How does a small protein hold on to a surface where greasy side chains sit right beside charged ones? Covering the greasy ones is usually favorable, but covering a charge without giving it a partner has a cost. That is the problem posed by YceD, the large ribosomal RNA subunit accumulation protein of Gammaproteobacteria, shown here as what may be a single domain.

The target sequence: MFSDTLPEHLNANRFIDAKEEISGPLEPQHYKRFSEMATLLPGGRAKVRGSRDPFGPRVVSGELQCEARMTCQRCLQPVTMTLEGSVRWGLVFSETEMQSLDKQLDPILIEEGQLLLRQAIEDELVLLLPIMPMHDSCDSGWIPDPEPGDVSEKESPFAVLASLKNEQGS

The starting binder, a 69-residue minibinder: SEDRRFARAVLDGNYDELPPELRDALRGGRLPRRFHADGRDVYVEVPPDPTRAQQAIAVLAFLRALRAQ

Backbone model:
């Protein structure tokens, strides 16, 4: 693979203290949990940067962008979804820090000084997935009309009752 | 946000961090399939034996629907 591959993990303190920035492609072979939900298409990228709020927690900020192939929930054919999102992770080194972390930050518990970058990115990618992927327009592919020639209330079991009410209203 | 924290907890398998009602629903395999958000229906199709990722996406969508703006 090429030199700008996103690493599996980073030294958390160094990344923050040096205000490091890293960017790279989102390569499908590294994101197997995401691949259970969608096909990650080529061309996606992530960028993350370490920083530290004055007197505050260690923060990793960044952006994610990719396209993913999913199944349209209306027509059941493939659909490409554009996924874009920003991240703001608060790196915490204990459960106590996690509970006191600013609610605007997503906590990541650091163990053994390592930020598991690919895992953190994959979690964000999963949460970017649409709950109901659909084409902008398409027809439902699985619901045929139930009756030929029938009409009012249309295909409802109450269609007969609706006809009686129409007689009433007239 | 707290909704994202709960969804991430599901991704990590840390179900004890969830509110008891939500945790019990997930443990019982009874995740909501439909709910209303922002004056429209939100439909969630959840398989009978969902992965943690599927649960997390459904949880996030459900919580956002409850907090709709």

All structures and binding effects here are model predictions, and experiments might show something different.

The binder's first helix lies along the target's acidic D106, D123 and E124, while its third meets the hydrophobic M37, V126, L127, L129 and I131. Every swap is in the binder, and each variant is built on and compared with the reference, the best design so far.

What does R4L+R5Y+L11E+I57Y do to predicted binding? In the first helix, R4 forms salt bridges with target D106 and E124, R5 hydrogen-bonds to the backbone of target L101, and L11 rests on target D123 and L127. In the third, I57 sits against target V126, L129 and I131.

It causes a steep predicted decline, and no reliable pose emerges. Removing arginines while adding a glutamate beside an acidic patch is a plausible cause, though the swaps cannot be separated.

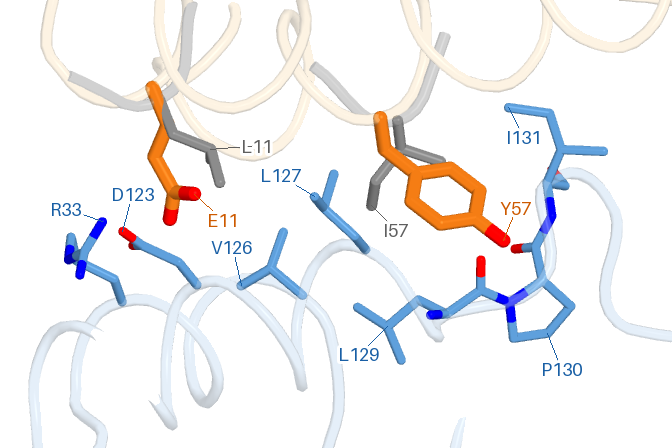
I57Y and L11E overlaid on the reference pose near target D123, V126, L127 and I131, with old side chains gray, new ones orange and target residues blue. In every panel, a dashed line is a polar contact in that particular model; the description keeps to bonds found in a majority of the models.

Is R4Y+A7N+A53T+I57Y worth synthesizing, judging by its predicted binding? Besides R4 and I57, it replaces A7, which grazes target L127, and A53, which leans on target M37.

No, it is predicted to bind far worse, with no trustworthy placement. Tyrosine cannot supply R4's charge, and the other swaps bring polar groups to hydrophobic contacts, so several could be to blame.

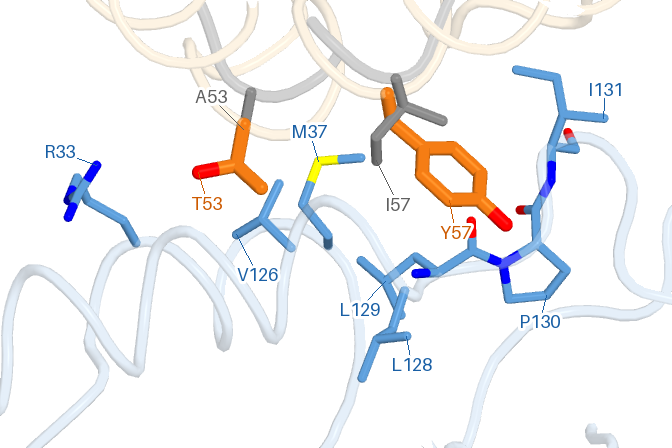
I57Y and A53T overlaid on the reference pose near target M37, V126, L129 and I131.

Is F6V+D12E+Q54E+I57A predicted to make the binder less effective? F6 has no lasting contact, D12 sits near the like charge of target D123, Q54 touches target M37, and I57 covers the hydrophobic patch.

Yes, much less effective in the prediction, which finds no convincing pose. Alanine may leave that patch uncovered, and glutamate seems a poor neighbor for methionine.

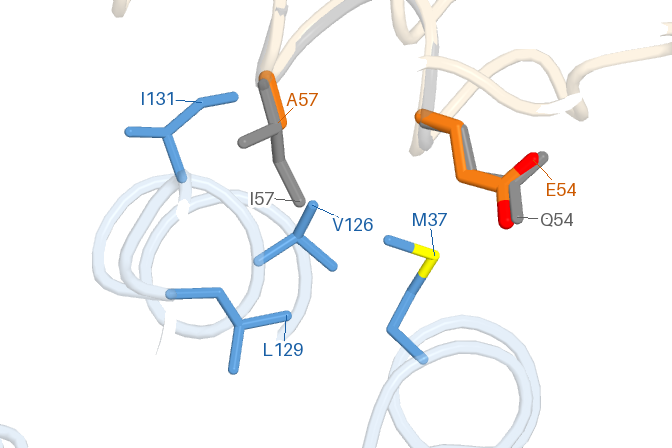
I57A and Q54E overlaid on the reference pose near target M37, V126, L129 and I131.

Might R4Y+R8W+T51I+A58F be expected to bind more poorly? R8, like R4, pairs with target E124. Loop residue T51 brushes target E36 and M37, and A58 just reaches target I131.

Yes, far poorer binding is expected, and the pose is unresolved. Trading both arginines for aromatic rings probably leaves the target's acids without partners, though the added bulk could also matter.

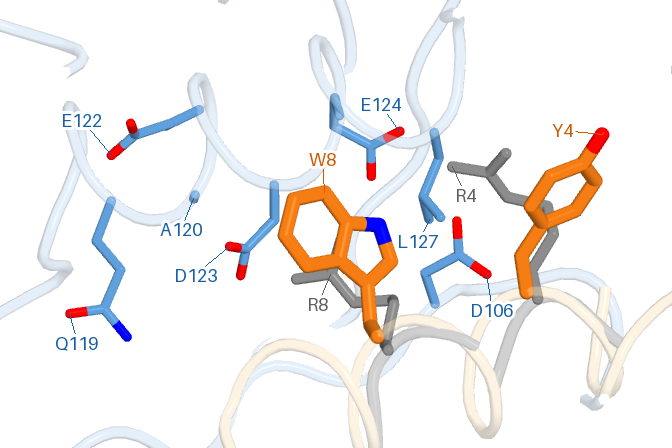
R8W and R4Y overlaid on the reference pose near target D106, D123, E124 and L127.

What is the predicted effect of Q54L+A58V? Both are in the third helix, with Q54 against target M37 and A58 at the edge of target I131.

Improvement. L54 keeps the M37 contact and V58 now rests on I131, so modestly sized hydrophobic side chains seem to suit this patch. The pose also shifts, bringing binder E21 onto target V160 and binder L22 onto target F158 and L161, while R5 loses its hydrogen bond to target L101. This variant becomes the reference.

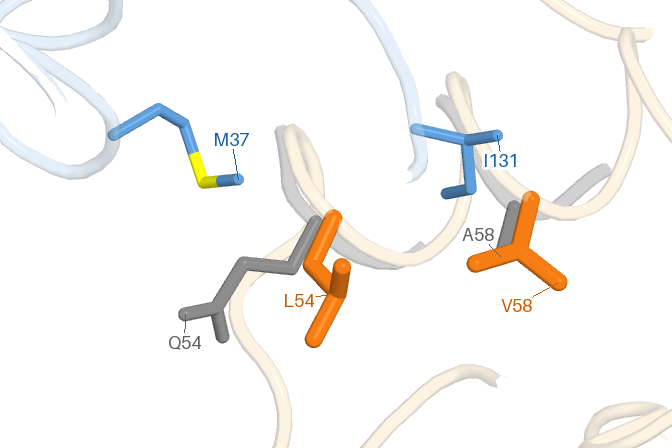
Q54L and A58V near target M37 and I131, with the old binder overlaid on the new pose.

Would R34N+Q69M be worth making? R34, on the first strand, forms a salt bridge with target D150, and the terminal Q69 hydrogen-bonds to target E153.

Probably not, as predicted binding looks unchanged. N34 only skims target E147 and D150, M69 finds no stable partner, and binder L63 and L66 lose contacts with target L161 and K165. The original polar links may contribute little, perhaps because water competes for them. The reference stays.

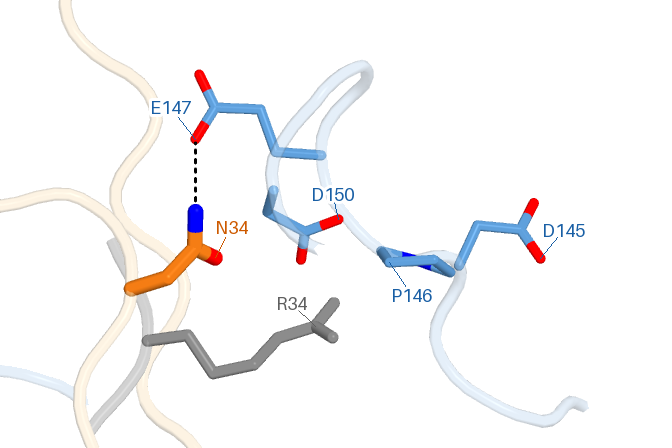
R34N near target P146, E147 and D150.

Does F6V+R8M+D12R weaken predicted binding? All lie in the first helix: F6 has no regular partner, R8 touches target D106 and pairs with E124, and D12 faces target D123.

No, it is predicted to be more effective. R12 replaces a likely repulsion with a salt bridge to D123 and hydrogen-bonds to the backbone of target P107. M8 lies across target D123 and L127, binder A7 settles onto L127, and V6 stays out of contact. The charge reversal is an attractive explanation, but it is not tested alone. All three swaps join the reference.

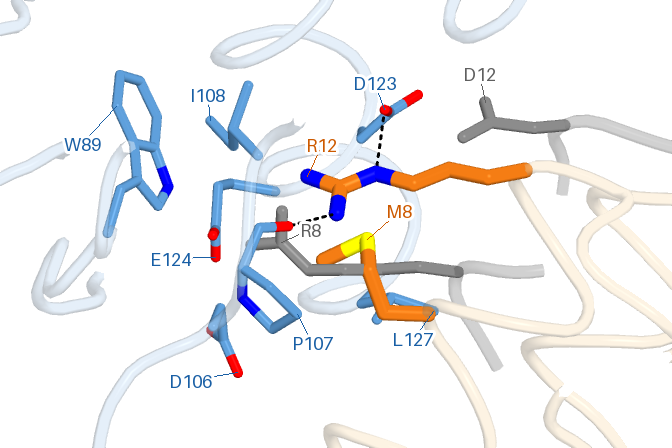
R8M and D12R near target P107, D123, E124 and L127.

Is poorer binding expected from R12D+A37I+A56L+L66R? R12 holds target D123 and P107, and strand residue A37 has no consistent contact. In the third helix, A56 grazes target L127 and L66 rests on target L161 and A162.

Yes, the prediction is far worse and gives no dependable pose. Aspartate at 12 was workable earlier, perhaps because R8 was then present to offset it. A charge in place of L66 may also spoil a hydrophobic contact.

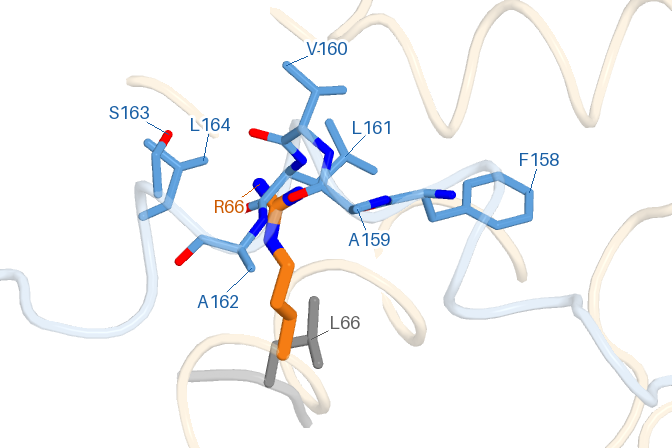
L66R overlaid on the reference pose near target F158, L161 and A162.

How does M8R+E17P+I57R change predicted binding? M8 covers target D123 and L127, loop residue E17 brushes target M98, and I57 sits on target V126, L129 and I131.

Hardly at all. R57 keeps those contacts, adds target M37 and hydrogen-bonds to the backbone of target P130, apparently using its carbon chain as isoleucine would. R8 pairs with target D106 and E124, but R4 loses D106, R12 loses its bond to P107, and P17 has no stable contact. Gains and losses may cancel, and the reference stands.

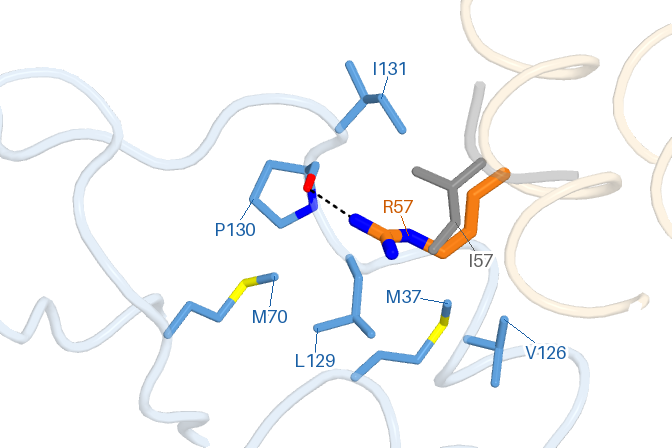
I57R near target M37, V126, L129, P130 and I131.

Does predicted binding make R4Q+A25L+Y43F+R67E a good candidate for synthesis? R4 pairs with the target's acids. The others touch only lightly: A25 in the second helix at target P157 and F158, strand residue Y43 at target M132 and E147, and R67 at target K165 and E167.

No, it is expected to bind far worse, without a credible pose. Glutamine is polar but neutral, so the missing charge at 4 is again a suspect.

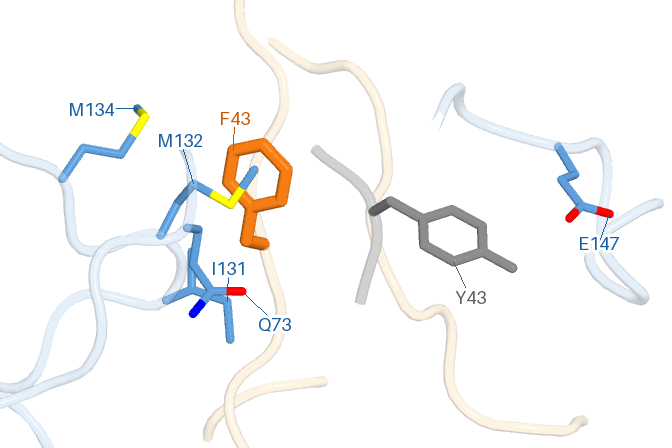
Y43F overlaid on the reference pose near target I131, M132 and E147.

Is the binder predicted to be less effective with R4N+A7P? R4 reaches target D106 and E124, and A7 now lies against target L127.

Yes, predicted binding drops sharply and no firm pose remains. Asparagine cannot form the salt bridges, and proline tends to break helices, so either could be responsible.

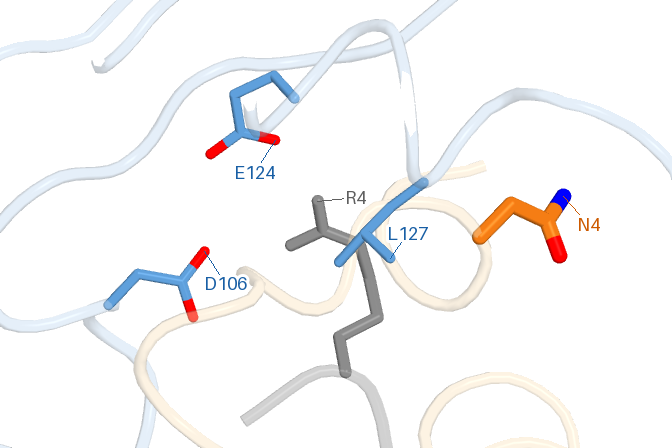
R4N overlaid on the reference pose near target D106, E124 and L127.

Would R12P+A53Y+L66F be expected to bind more poorly? R12 engages target D123 and P107, A53 touches target M37, and L66 meets target L161 and A162.

Yes, much poorer binding is expected, with the placement left uncertain. Proline removes the salt bridge and may distort the helix, while the new rings could crowd their neighbors.

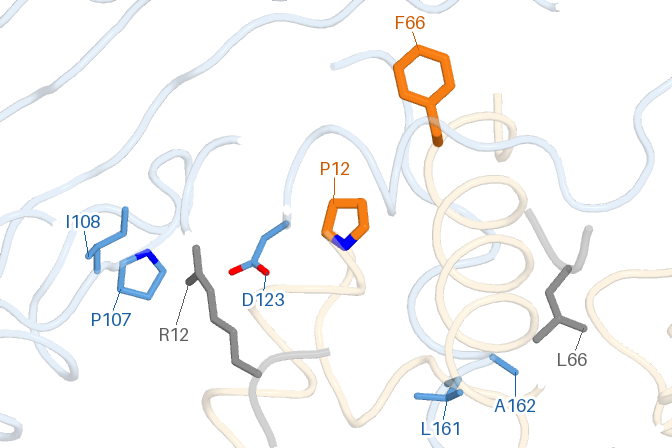
L66F and R12P overlaid on the reference pose near target P107, D123, L161 and A162.

What is the predicted consequence of D3L+R12D+E21H+L66R? D3 has no steady partner, and E21 in the second helix skims target P157 and V160. R12 and L66 hold target D123 and L161, respectively.

A large decline, with no reliable pose. R12D and L66R have now fared badly together in different company, which casts suspicion on the pair without singling out either.

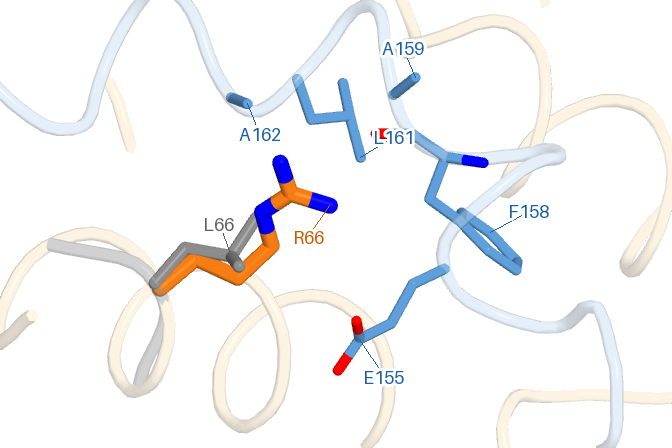
L66R overlaid on the reference pose near target F158, L161 and A162.

Would R5H+I57Y repay synthesis? In this reference, R5 touches target P107 and hydrogen-bonds to the backbone of target L105, while I57 covers target V126, L129 and I131.

No, it is predicted to bind far worse. H5 loses hold of the target. Y57 touches target M37 and L129 and hydrogen-bonds to the P130 backbone, but gives up V126 and I131. The pose shifts, and despite new contacts elsewhere, binder A7, L11 and V44 come away from target L127, V126 and I131. A rigid ring may fit poorly where a flexible arginine manages, though R5H could share the blame.

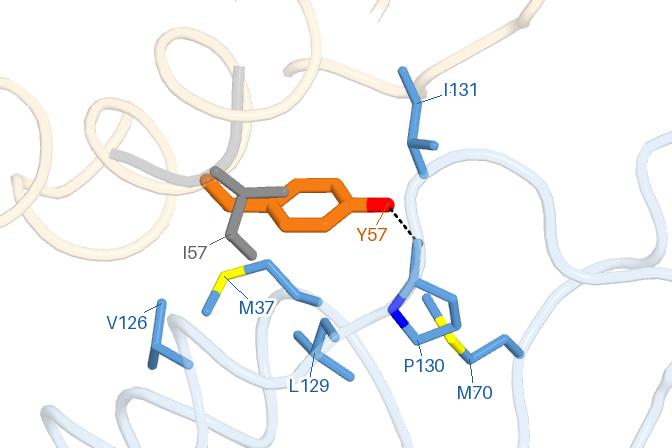
I57Y near target M37, V126, L129, P130 and I131.

Does D41E+I57R reduce the binder's predicted effectiveness? D41, on the second strand, grazes target M132, and I57 occupies the hydrophobic patch.

No, it is modelled as about equally effective. E41 still only grazes M132. R57 lies on target M37, V126 and I131 and bonds to the P130 backbone, but binder L54 and L66 lose target M37 and L161. This looks like an even trade, and the reference is kept.

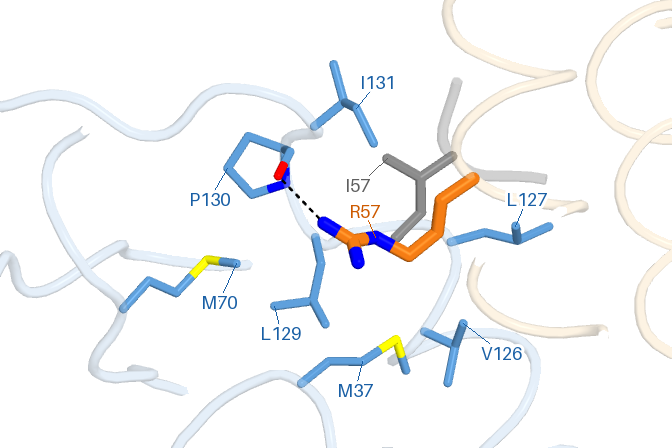
I57R near target M37, V126, P130 and I131.

Might R5K+E21D+R30Y be expected to bind less well? R5 bonds to the backbone of target L105, E21 skims target P157 and V160, and loop residue R30 rests on target P157.

No, predicted binding is similar. K5 bonds to the backbone of target K103 instead, D21 stays marginal, and Y30 touches both P157 and target F158. The first two swaps conserve charge, which may explain their mildness. The reference is unchanged.

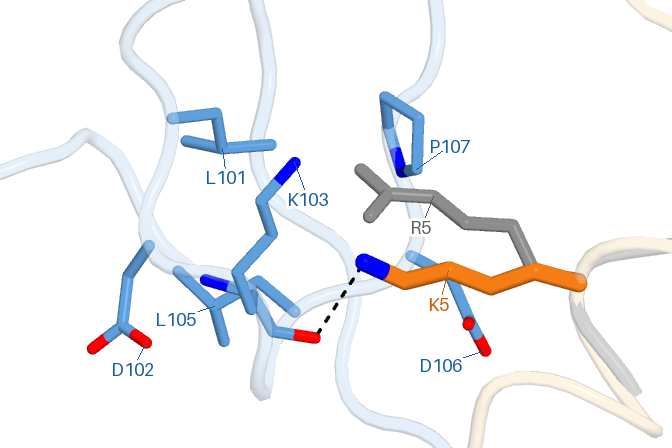
R5K near target K103, L105 and P107.

What does the model predict for D3E+R33N+D41E+I57R? Binder D3 and loop residue R33 have no lasting contacts, D41 brushes target M132, and I57 sits on target V126, L129 and I131.

Improvement. R57 again covers target M37, V126 and I131 and bonds to the P130 backbone, while E41 now rests on target P146. Binder M8, R12 and L63 gain target E124, I108 and L164, respectively, although L54 loses M37. Since D41E+I57R alone was neutral, D3E or R33N seems to matter, yet E3 and N33 merely brush target K165 and D150, so their contacts do not explain the gain. This variant becomes the reference.

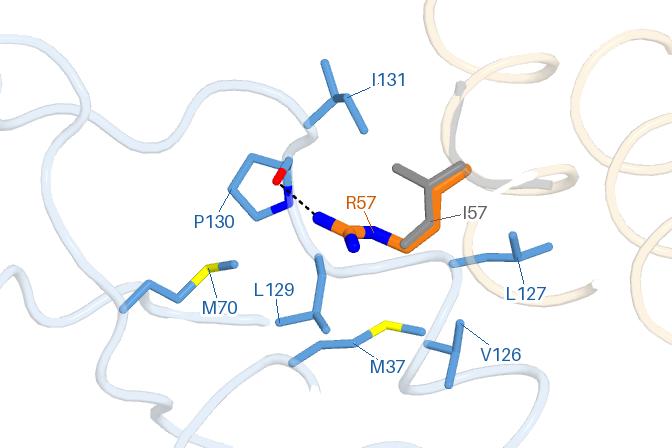
I57R near target M37, V126, P130 and I131.

The best design overall therefore carries D3E+F6V+R8M+D12R+R33N+D41E+Q54L+I57R+A58V. It has a confidently modelled interface and is predicted to bind far better than the start.

Its sequence: SEERRVAMAVLRGNYDELPPELRDALRGGRLPNRFHADGREVYVEVPPDPTRALQARVVLAFLRALRAQ

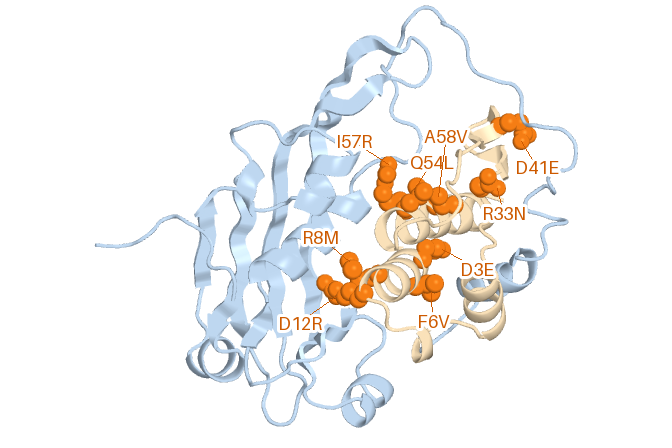
The final complex, with the target pale blue, the binder pale orange and side chains that differ from the start as orange spheres.

So what does this target want? Along the first helix, the predictions favor arginines at 4 and 12, facing target E124 and D123, with nonpolar A7, M8 and L11 between them covering target L127. Every variant that replaces R4 or R12 fares far worse, although each also carries other swaps.

In the third helix, they favor small to medium hydrophobic side chains at 53, 54, 58, 60 and 61, around target M37, L127 and I131. Position 57 accepts isoleucine or arginine, both able to cover target V126 and I131, with arginine also reaching the P130 backbone. Binder L22, F62, L63 and L66 supply a further hydrophobic surface for target F158, L161 and L164, while the polar contacts at 34 and 69 appear dispensable.

The predictions argue against variants that add acid or proline to the first helix's binding face, put tyrosine or alanine at 57, or replace L66 with arginine or phenylalanine. Those warnings all come from combined swaps, so they are leads to test one at a time.